# Mutations in a minibinder against a cupin mannose-6-phosphate isomerase

The target was a cupin superfamily mannose-6-phosphate isomerase from Bacillota.

Target sequence: MNRMSDITDCGPEPFVVNIDKVTKQNQNYRTTLWTGKHLQLTLMSIPSGGDIGLEMHPDVDQFIRVEDGVGIVQMGSSKDKLDYQRNVDSQYAIFVPAGTWHNVINIGNRPLKVYTIYAPPHHPKGTVHATKQAAQKSHD

Starting binder: NEEEDFQEFFLWFLQELQKTGVKKGDKPDEKVMSPRHKEIYKNYKGNPYFRKQLRNLAKIALEQAKLSQ

Predicted structure:
Amino acid sequence: MNRMSDITDCGPEPFVVNIDKVTKQNQNYRTTLWTGKHLQLTLMSIPSGGDIGLEMHPDVDQFIRVEDGVGIVQMGSSKDKLDYQRNVDSQYAIFVPAGTWHNVINIGNRPLKVYTIYAPPHHPKGTVHATKQAAQKSHD
Amino acid sequence: NEEEDFQEFFLWFLQELQKTGVKKGDKPDEKVMSPRHKEIYKNYKGNPYFRKQLRNLAKIALEQAKLSQ
């Protein structure tokens, strides 16, 4: 009954938003905010003790910006070689080149609020995953 | 401060788990700690949140190790 249903994918039309505000307001594990022809912005809320999950996108560059919370980013050339690891918090930008294995782990005691940009788009327009479990089932 | 101490220790611990494997969950190897990490661990090893996060990191590291099989 809250306003979570008010966040909808507004692409590909011209759109202006306070990205910090909507990222912090988002309660879903993932929701798309704007899907265009060449890029897609999604919002994520990662619960305390949670993570994005180790992934690699062979043809997609990814940008991740932390708006609130504290995390660890891991990146590397393979699942077994995550040599690039850094603490991140508000205002940190993370650049994940195509073909890079990566994860983001929430190490704080509150939700980790991030937005991501995929270039090109990765998720279907309008995708909403309330939890990480829901996101995992949609890939089955 | 406490938040910075936790961030530094958790990053070190996660990297250590990946180098040496997940063995005792929330029990870091004190023999390989820097003086800085030993101080943090001494101060916070009794803290419930700190211990819970060490277990969470061990869980995540184990999940990642299984994906590499």

All structures and effects on binding described here were computed, so they are plausible estimates rather than measurements.

1. The first variant carried Y49F in helix 3 of the binder. Y49 had rested against target G108 and N109 and hydrogen-bonded to the backbone of I107 and G108. The variant came out ahead in the prediction and became the current lead. F49 still lay against G108 and N109, without the hydrogen bonds. The ring was probably the useful part, while the hydroxyl's bonds may not have repaid the cost of taking it out of water.

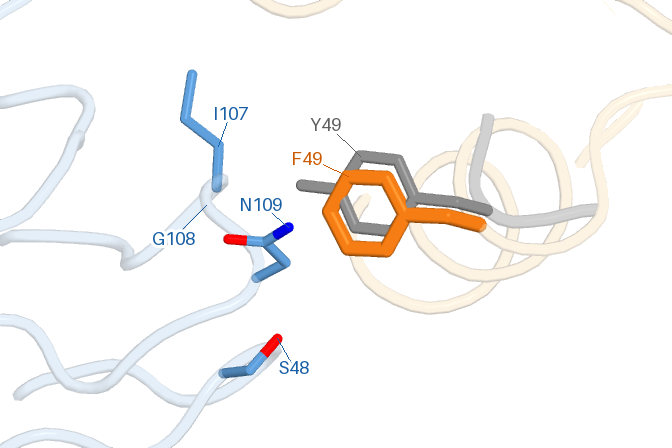
Y49F beside target S48, I107, G108 and N109, with the old side chain in gray, the new one in orange and target residues in blue. Only one of the repeated predictions is pictured each time, with dashes for its possible hydrogen bonds; the text goes by what most predictions agree on, which may be fewer bonds.

2. With F49 carried forward, H37Q changed a helix 2 residue that had no consistent contact with the target. The modelled interaction stayed about the same, and the mutation was not kept. Q37 also stayed clear of the target, which likely explains the indifference. Elsewhere, binder L67 picked up a contact with target L54, to no evident benefit.

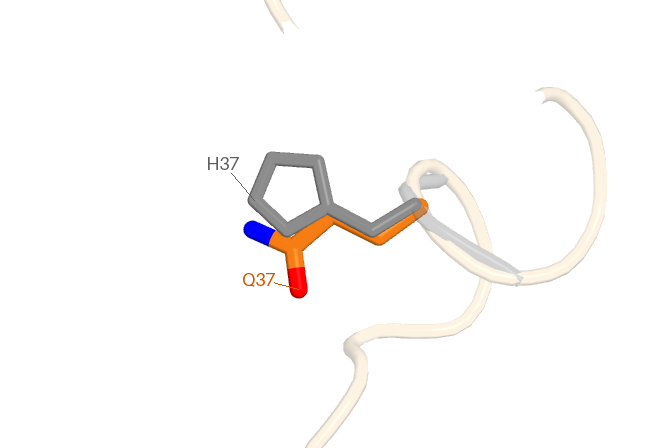
H37Q, with no target residue near enough to be drawn.

3. E8L replaced a helix 1 glutamate that only grazed target N87. In silico, this variant performed on a par with the current lead, which stayed in place. L8 reached N87 no better, although binder Q7 now leaned on that residue and binder Q64 gained a hydrogen bond to target N103. A hydrophobic side chain helps mainly when it is buried, and this rim position apparently offered little cover.

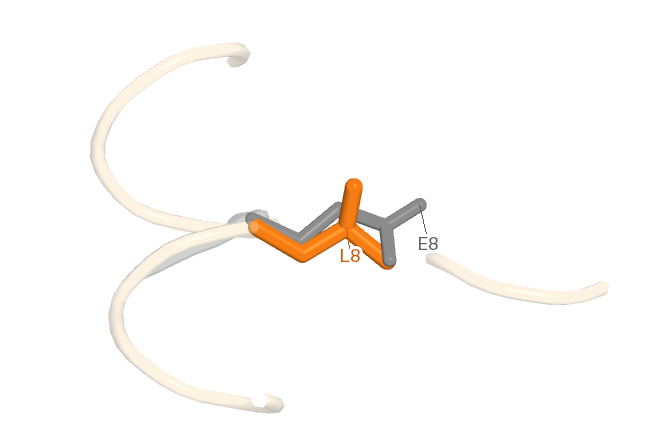
E8L, with no target residue within drawing distance.

4. Next came P28L, at a binder loop position with no lasting target contact. The prediction was essentially unchanged, and proline was retained. L28 did not engage the target either, and the one addition was a hydrogen bond from binder S68 to the backbone of target K79. The interface did not seem to depend on proline's rigidity in this loop.

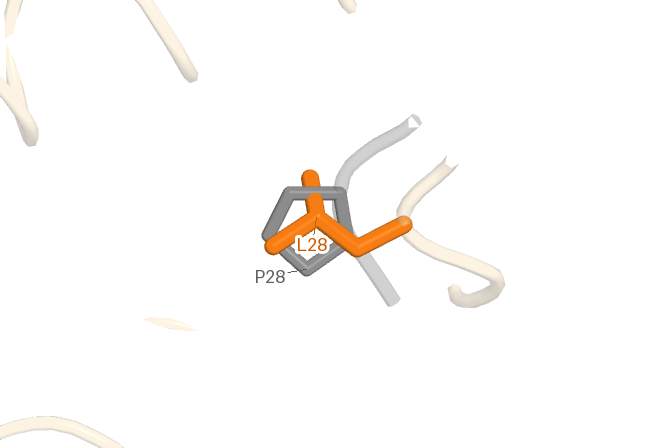
P28L, shown without target residues because none lies close enough.

5. Q53K altered a helix 3 glutamine that sat against target I107 and hydrogen-bonded to its backbone. The variant fell far behind the current lead in the prediction and was dropped. K53 still touched I107, but its hydrogen bonds went to target S48 and the backbone of G108. A neutral amide can both donate and accept hydrogen bonds, whereas lysine only donates and carries a charge that is costly to bury. That cost plausibly outweighed the new bonds.

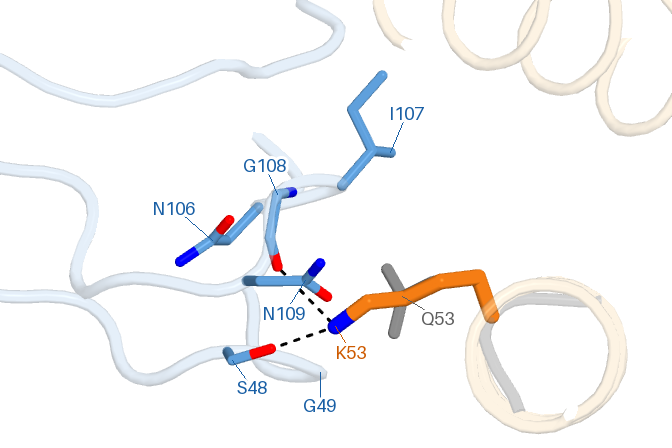
Q53K among target S48, G49 and N106 through N109.

6. This variant combined Q7Y in helix 1 with I60R in helix 3. Q7 had touched target V70 and made a backbone hydrogen bond to N87, while I60 had lain across target D51 and I105. The pair was expected to give a much weaker binder and was not kept. Y7 preserved the old contacts and added target I107, and binder Q18 gained a hydrogen bond to target Q74. R60 kept its neighbours, formed a salt bridge with D51 and bonded to the backbone of target G49, but it also approached the positive charge of target K132. Repulsion and the burial of a charge beside I105 may have hurt, though Q7Y could share the blame.

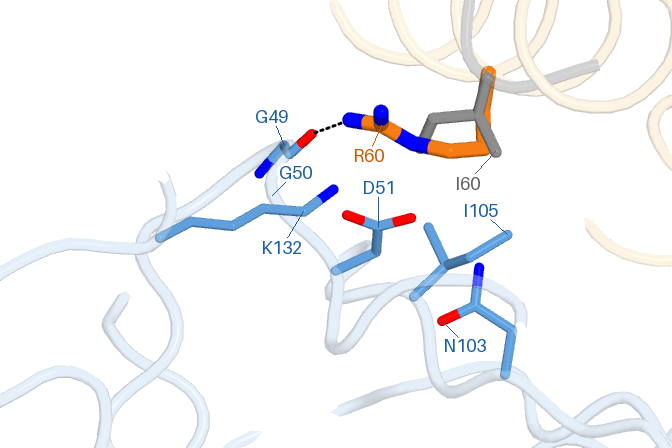
I60R with target G49, G50, D51, N103, I105 and K132.

7. E3Y in helix 1 was tried together with Q53E and S68M in helix 3. E3 had brushed target V70, Q53 had held I107 through packing and a bond to its backbone, and S68 had only skimmed target K79 and D80. The variant underperformed badly in silico and was discarded. It could not be placed reliably on the target, so there were no new contacts to interpret. Q53E was a reasonable suspect, since it put a charge where lysine had fared poorly and removed a hydrogen bond donor, but its effect was not isolated.

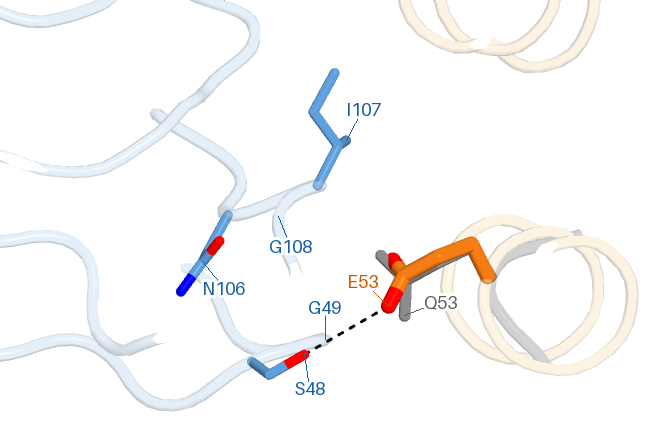
Q53E with target S48, G49, N106, I107 and G108.

8. L14V shortened a helix 1 side chain that rested on target I72 and Q74. It came out about level in the prediction, so leucine stayed. V14 reached I72 but no longer Q74. Meanwhile, binder Q18 gained a contact with target L82, and binder Q53 lost its packing against target I107. A smaller hydrophobic residue seemed adequate here, perhaps because it still covered I72.

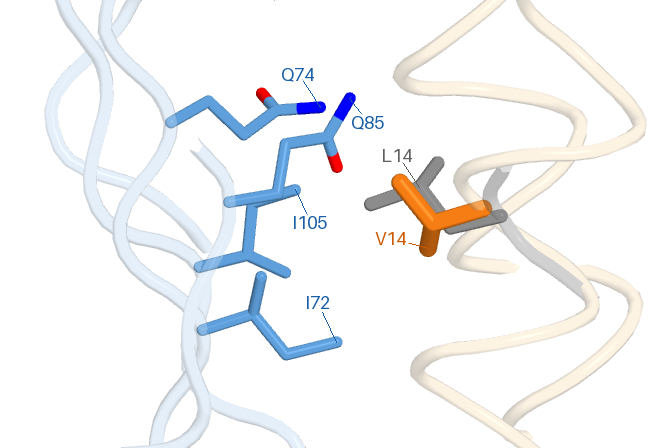
L14V facing target I72, Q74, Q85 and I105.

9. E3Y appeared again, now with L57G and I60T in helix 3. E3 had been in marginal contact with target V70, as had L57 with target I105 and I107, while I60 had pressed on D51 and I105. The modelled interaction became far weaker, and the current lead stood. No dependable bound arrangement emerged. Glycine tends to destabilize a helix, and threonine would offer I105 less hydrophobic surface, so the helix 3 mutations may have undermined that face of the binder. A contribution from E3Y could not be excluded.

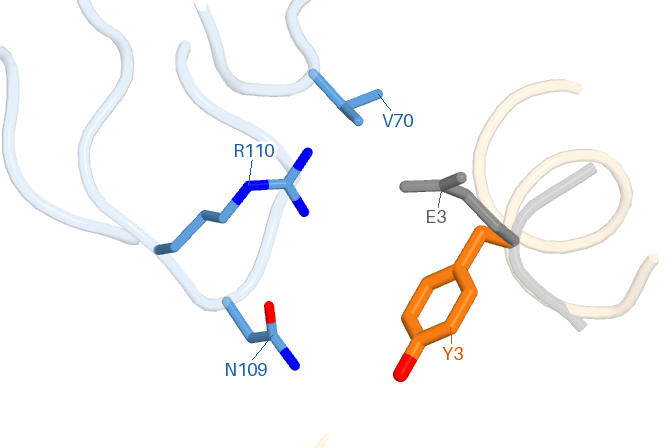
E3Y near target V70, N109 and R110, with the variant laid onto the earlier design's pose.

10. L11I changed the branching of a helix 1 residue that contacted target I72, Q85 and N87. The variant was expected to bind about as well as the current lead and was not adopted. I11 held on to those neighbours and added target R86, and binder Q7 settled against N87. These target strands appeared to accept either hydrophobic shape, with no clear reward for the added contacts.

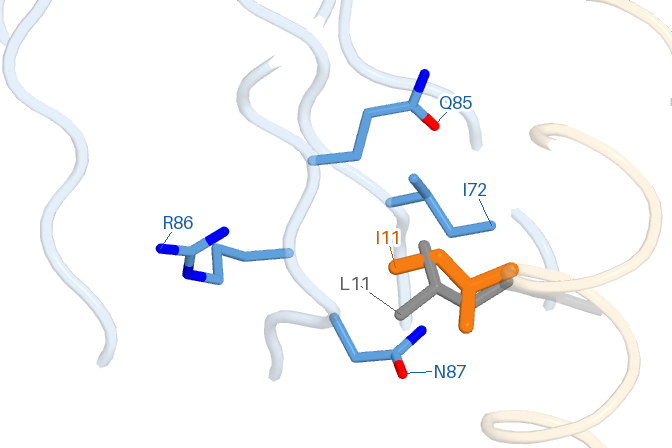
L11I against target I72, Q85, R86 and N87.

11. E3M and F10I in helix 1 came with L67E in helix 3. Beforehand, E3 had just reached target V70, F10 had leaned on target I107, and the backbone of L67 had hydrogen-bonded to target K79. The prediction put this variant far behind, and it was set aside. M3 sat against V70, I10 still met I107, and E67 kept the backbone bond. Binder Q7 gained packing with target N87, while binder Q64 lost its contact with target L54. These modest shifts did not explain so large a drop. Losing the aromatic ring at position 10 or adding a charge near target D80 might have mattered, but neither was tested alone.

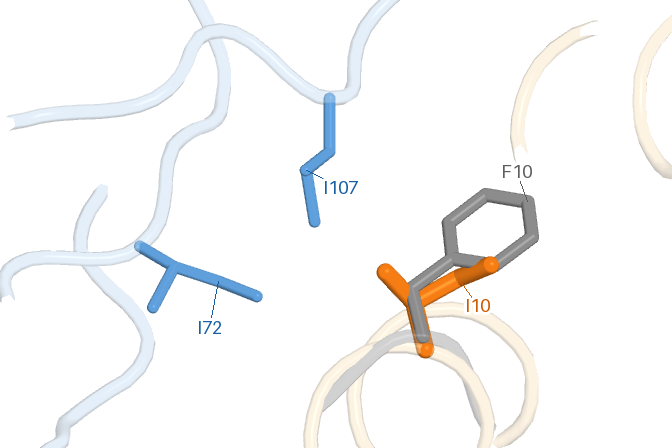
F10I next to target I72 and I107.

12. E3V was paired with I60V, changing the glutamate at the edge of target V70 and the isoleucine that spanned target D51 and I105. The variant underperformed the current lead in silico and was not carried forward. V3 had no stable target contact, and V60 reached only I105. Binder Q53 also lost its packing against target I107, while binder Q64 gained a bond to target N103. Every variant that altered I60 had now fallen behind, suggesting that isoleucine's size and hydrophobicity suited the site, although each carried other mutations too.

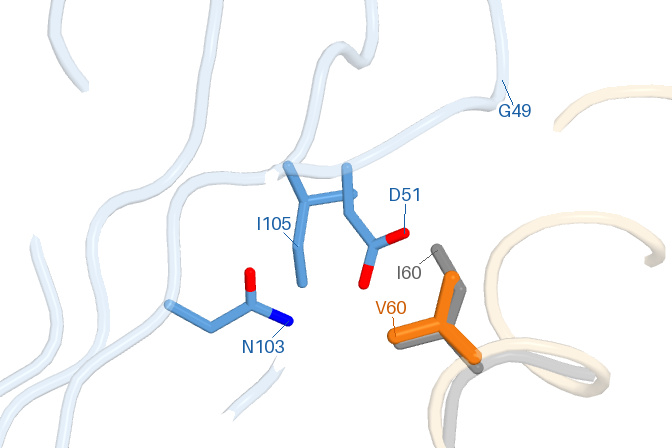
I60V with target G49, D51, N103 and I105.

13. Q64H replaced a helix 3 glutamine that touched target L54 and hydrogen-bonded to target Q74. The modelled interaction was neither clearly stronger nor weaker, so Q64 remained. H64 stayed against L54 and bonded to target N103 instead. One polar partner apparently substituted for another, as might be expected of similarly sized side chains that can both donate and accept hydrogen bonds.

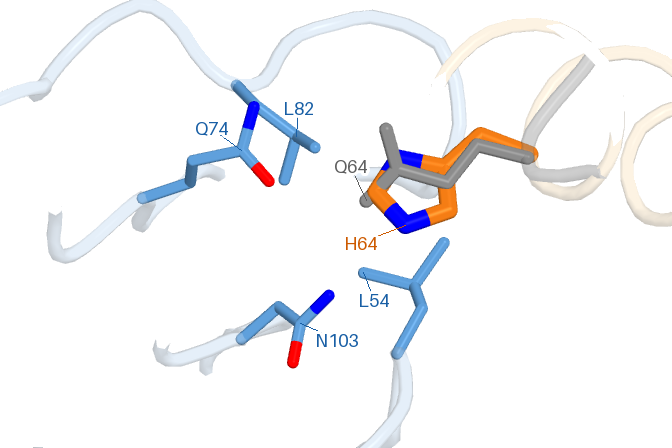
Q64H among target L54, Q74, L82 and N103.

14. Q53F put an aromatic ring in place of the glutamine that lay on target I107 and bonded to its backbone. This was expected to be a weaker binder, and the current lead was kept. F53 contacted target G49 and I107 but made no hydrogen bond. Together with the lysine result, this suggested that the target loop preferred a neutral, polar partner, since a ring could cover its backbone groups without satisfying them. The penalty was smaller than that for lysine.

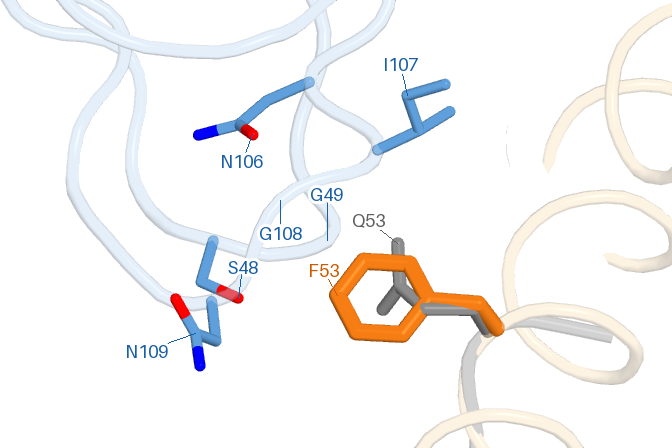
Q53F beside target S48, G49 and N106 through N109.

15. N56I changed a helix 3 asparagine lying against target G49. The variant roughly tied with the current lead in silico and was not retained. I56 also lay against G49, so simple surface contact may have been all this position supplied. Binder Q64 gained a bond to target N103, and binder Q53 lost its bond to the backbone of target I107. Because that loss was tolerated, the bond alone probably did not account for the preference for glutamine at position 53.

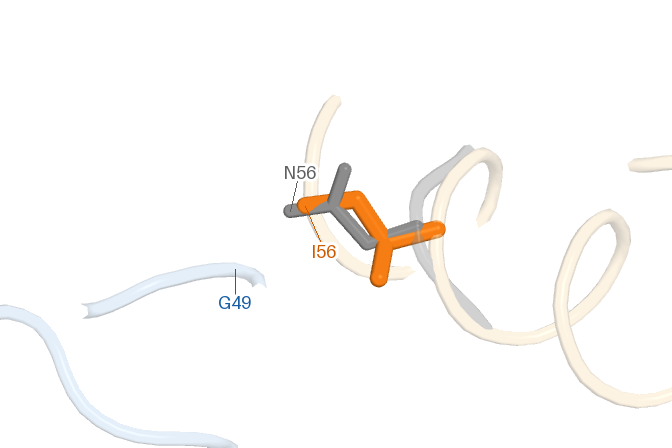
N56I next to target G49.

16. L11N and Q18Y in helix 1 were combined with N56Y in helix 3. L11 had covered target I72, Q85 and N87, Q18 had hydrogen-bonded to Q85, and N56 had touched target G49. The variant came out a long way behind in the prediction and was rejected. Its position on the target was too uncertain for contacts to be read. A small polar residue at position 11 may have removed useful packing, or the tyrosines may have crowded the interface, but these possibilities could not be separated.

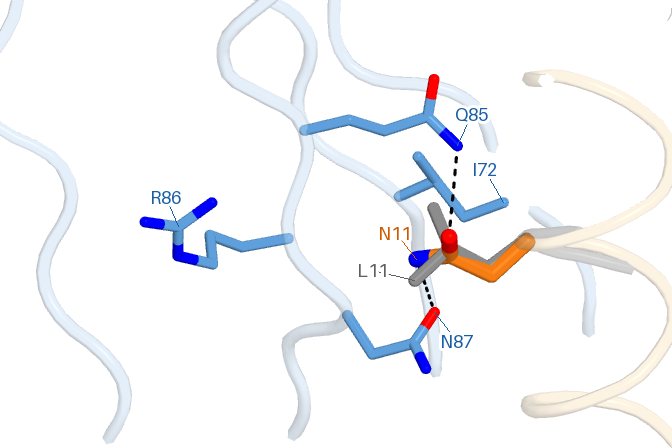
L11N with target I72, Q85, R86 and N87.

17. E63R and S68A were both in helix 3. E63 had made no regular target contact, and S68 had lightly brushed target K79 and D80. The modelled interaction got stronger, and this variant became the current lead. R63 formed a salt bridge with target D51, although it also lay near the like charge of target K132, and A68 nestled against K79 and D80. Binder Q64 gained a bond to target N103, while binder Q53 lost its packing against target I107. Reversing a negative charge near D51 may have helped, as may alanine's compact shape and preference for helices. Neither mutation could be credited separately.

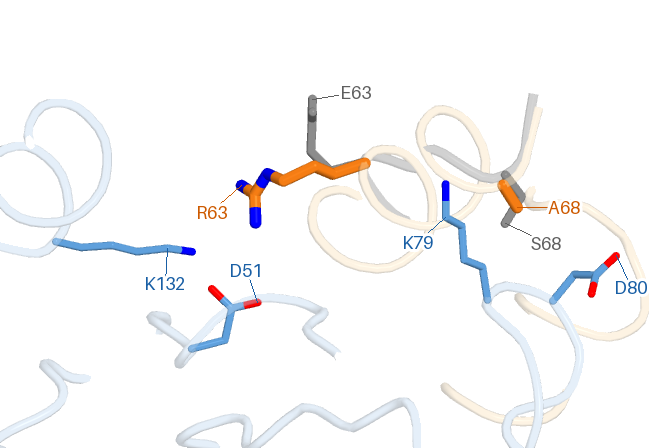
S68A and E63R with target D51, K79, D80 and K132.

18. On that background, L11Y in helix 1 was introduced with the loop mutations K24G and K31S. L11 had contacted target I72, Q85 and N87, whereas neither lysine had engaged the target consistently. The variant outperformed the current lead in silico and replaced it. Y11 left I72, lay along target Q85, R86 and N87, and formed hydrogen bonds with Q85 involving the backbone of each residue. Binder L14 gained contact with Q85, binder Q18 switched its bond from Q85 to target Q74, and binder Q7 lost its backbone bond to N87. G24 and S31 stayed off the interface. Tyrosine's mix of broad surface and hydrogen bonding was the most visible explanation, but changes in loop shape or overall charge could also have contributed.

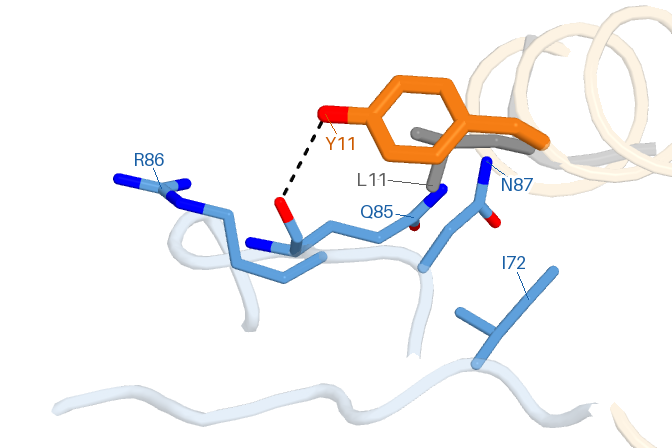
L11Y alongside target I72, Q85, R86 and N87.

Variant 18 was the best design overall and was expected to be a far stronger binder than the start, with a confidently modelled interface. It carried L11Y, K24G, K31S, Y49F, E63R and S68A.

Final binder: NEEEDFQEFFYWFLQELQKTGVKGGDKPDESVMSPRHKEIYKNYKGNPFFRKQLRNLAKIALRQAKLAQ

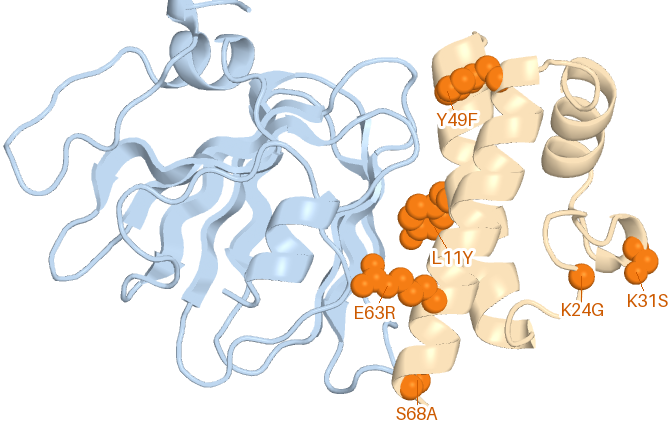
The whole final complex, with the target in pale blue, the binder in pale orange and the side chains that differ from the start as orange spheres.

Taken together, the predictions favored a binder that met this target with helices 1 and 3. On helix 1, that meant hydrophobic cover from F10 over target I107 and from L14 over target I72, Q74, Q85 and I105, with valine tolerated at 14. Position 11 accepted leucine or isoleucine, and the best design had tyrosine there, lying along target Q85 to N87. Binder Q7 and Q18 flanked this patch, meeting target V70 and Q74 respectively.

On helix 3, the clearest predicted preferences came from single mutations: phenylalanine over tyrosine at 49, against target G108 and N109, and neutral, polar glutamine at 53, which ended up bonded to the backbone of target N106 and I107. Position 56 took asparagine or isoleucine, and position 64 took glutamine or histidine. Combined mutations gave less direct support for isoleucine at 60 over target D51 and I105, and for arginine at 63 together with alanine at 68. The R63 salt bridge to D51 was absent from the final model while target K132 remained close, so that pairing was not a dependable anchor.

The predictions disfavored a charged or aromatic residue at binder position 53. They also went against combinations that shrank or charged I60, put glycine into helix 3, placed asparagine at 11, or removed the F10 ring while making position 67 acidic. Single mutations at the rim or away from the target changed little, and extra hydrogen bonds or salt bridges were not in themselves a sign of stronger predicted binding.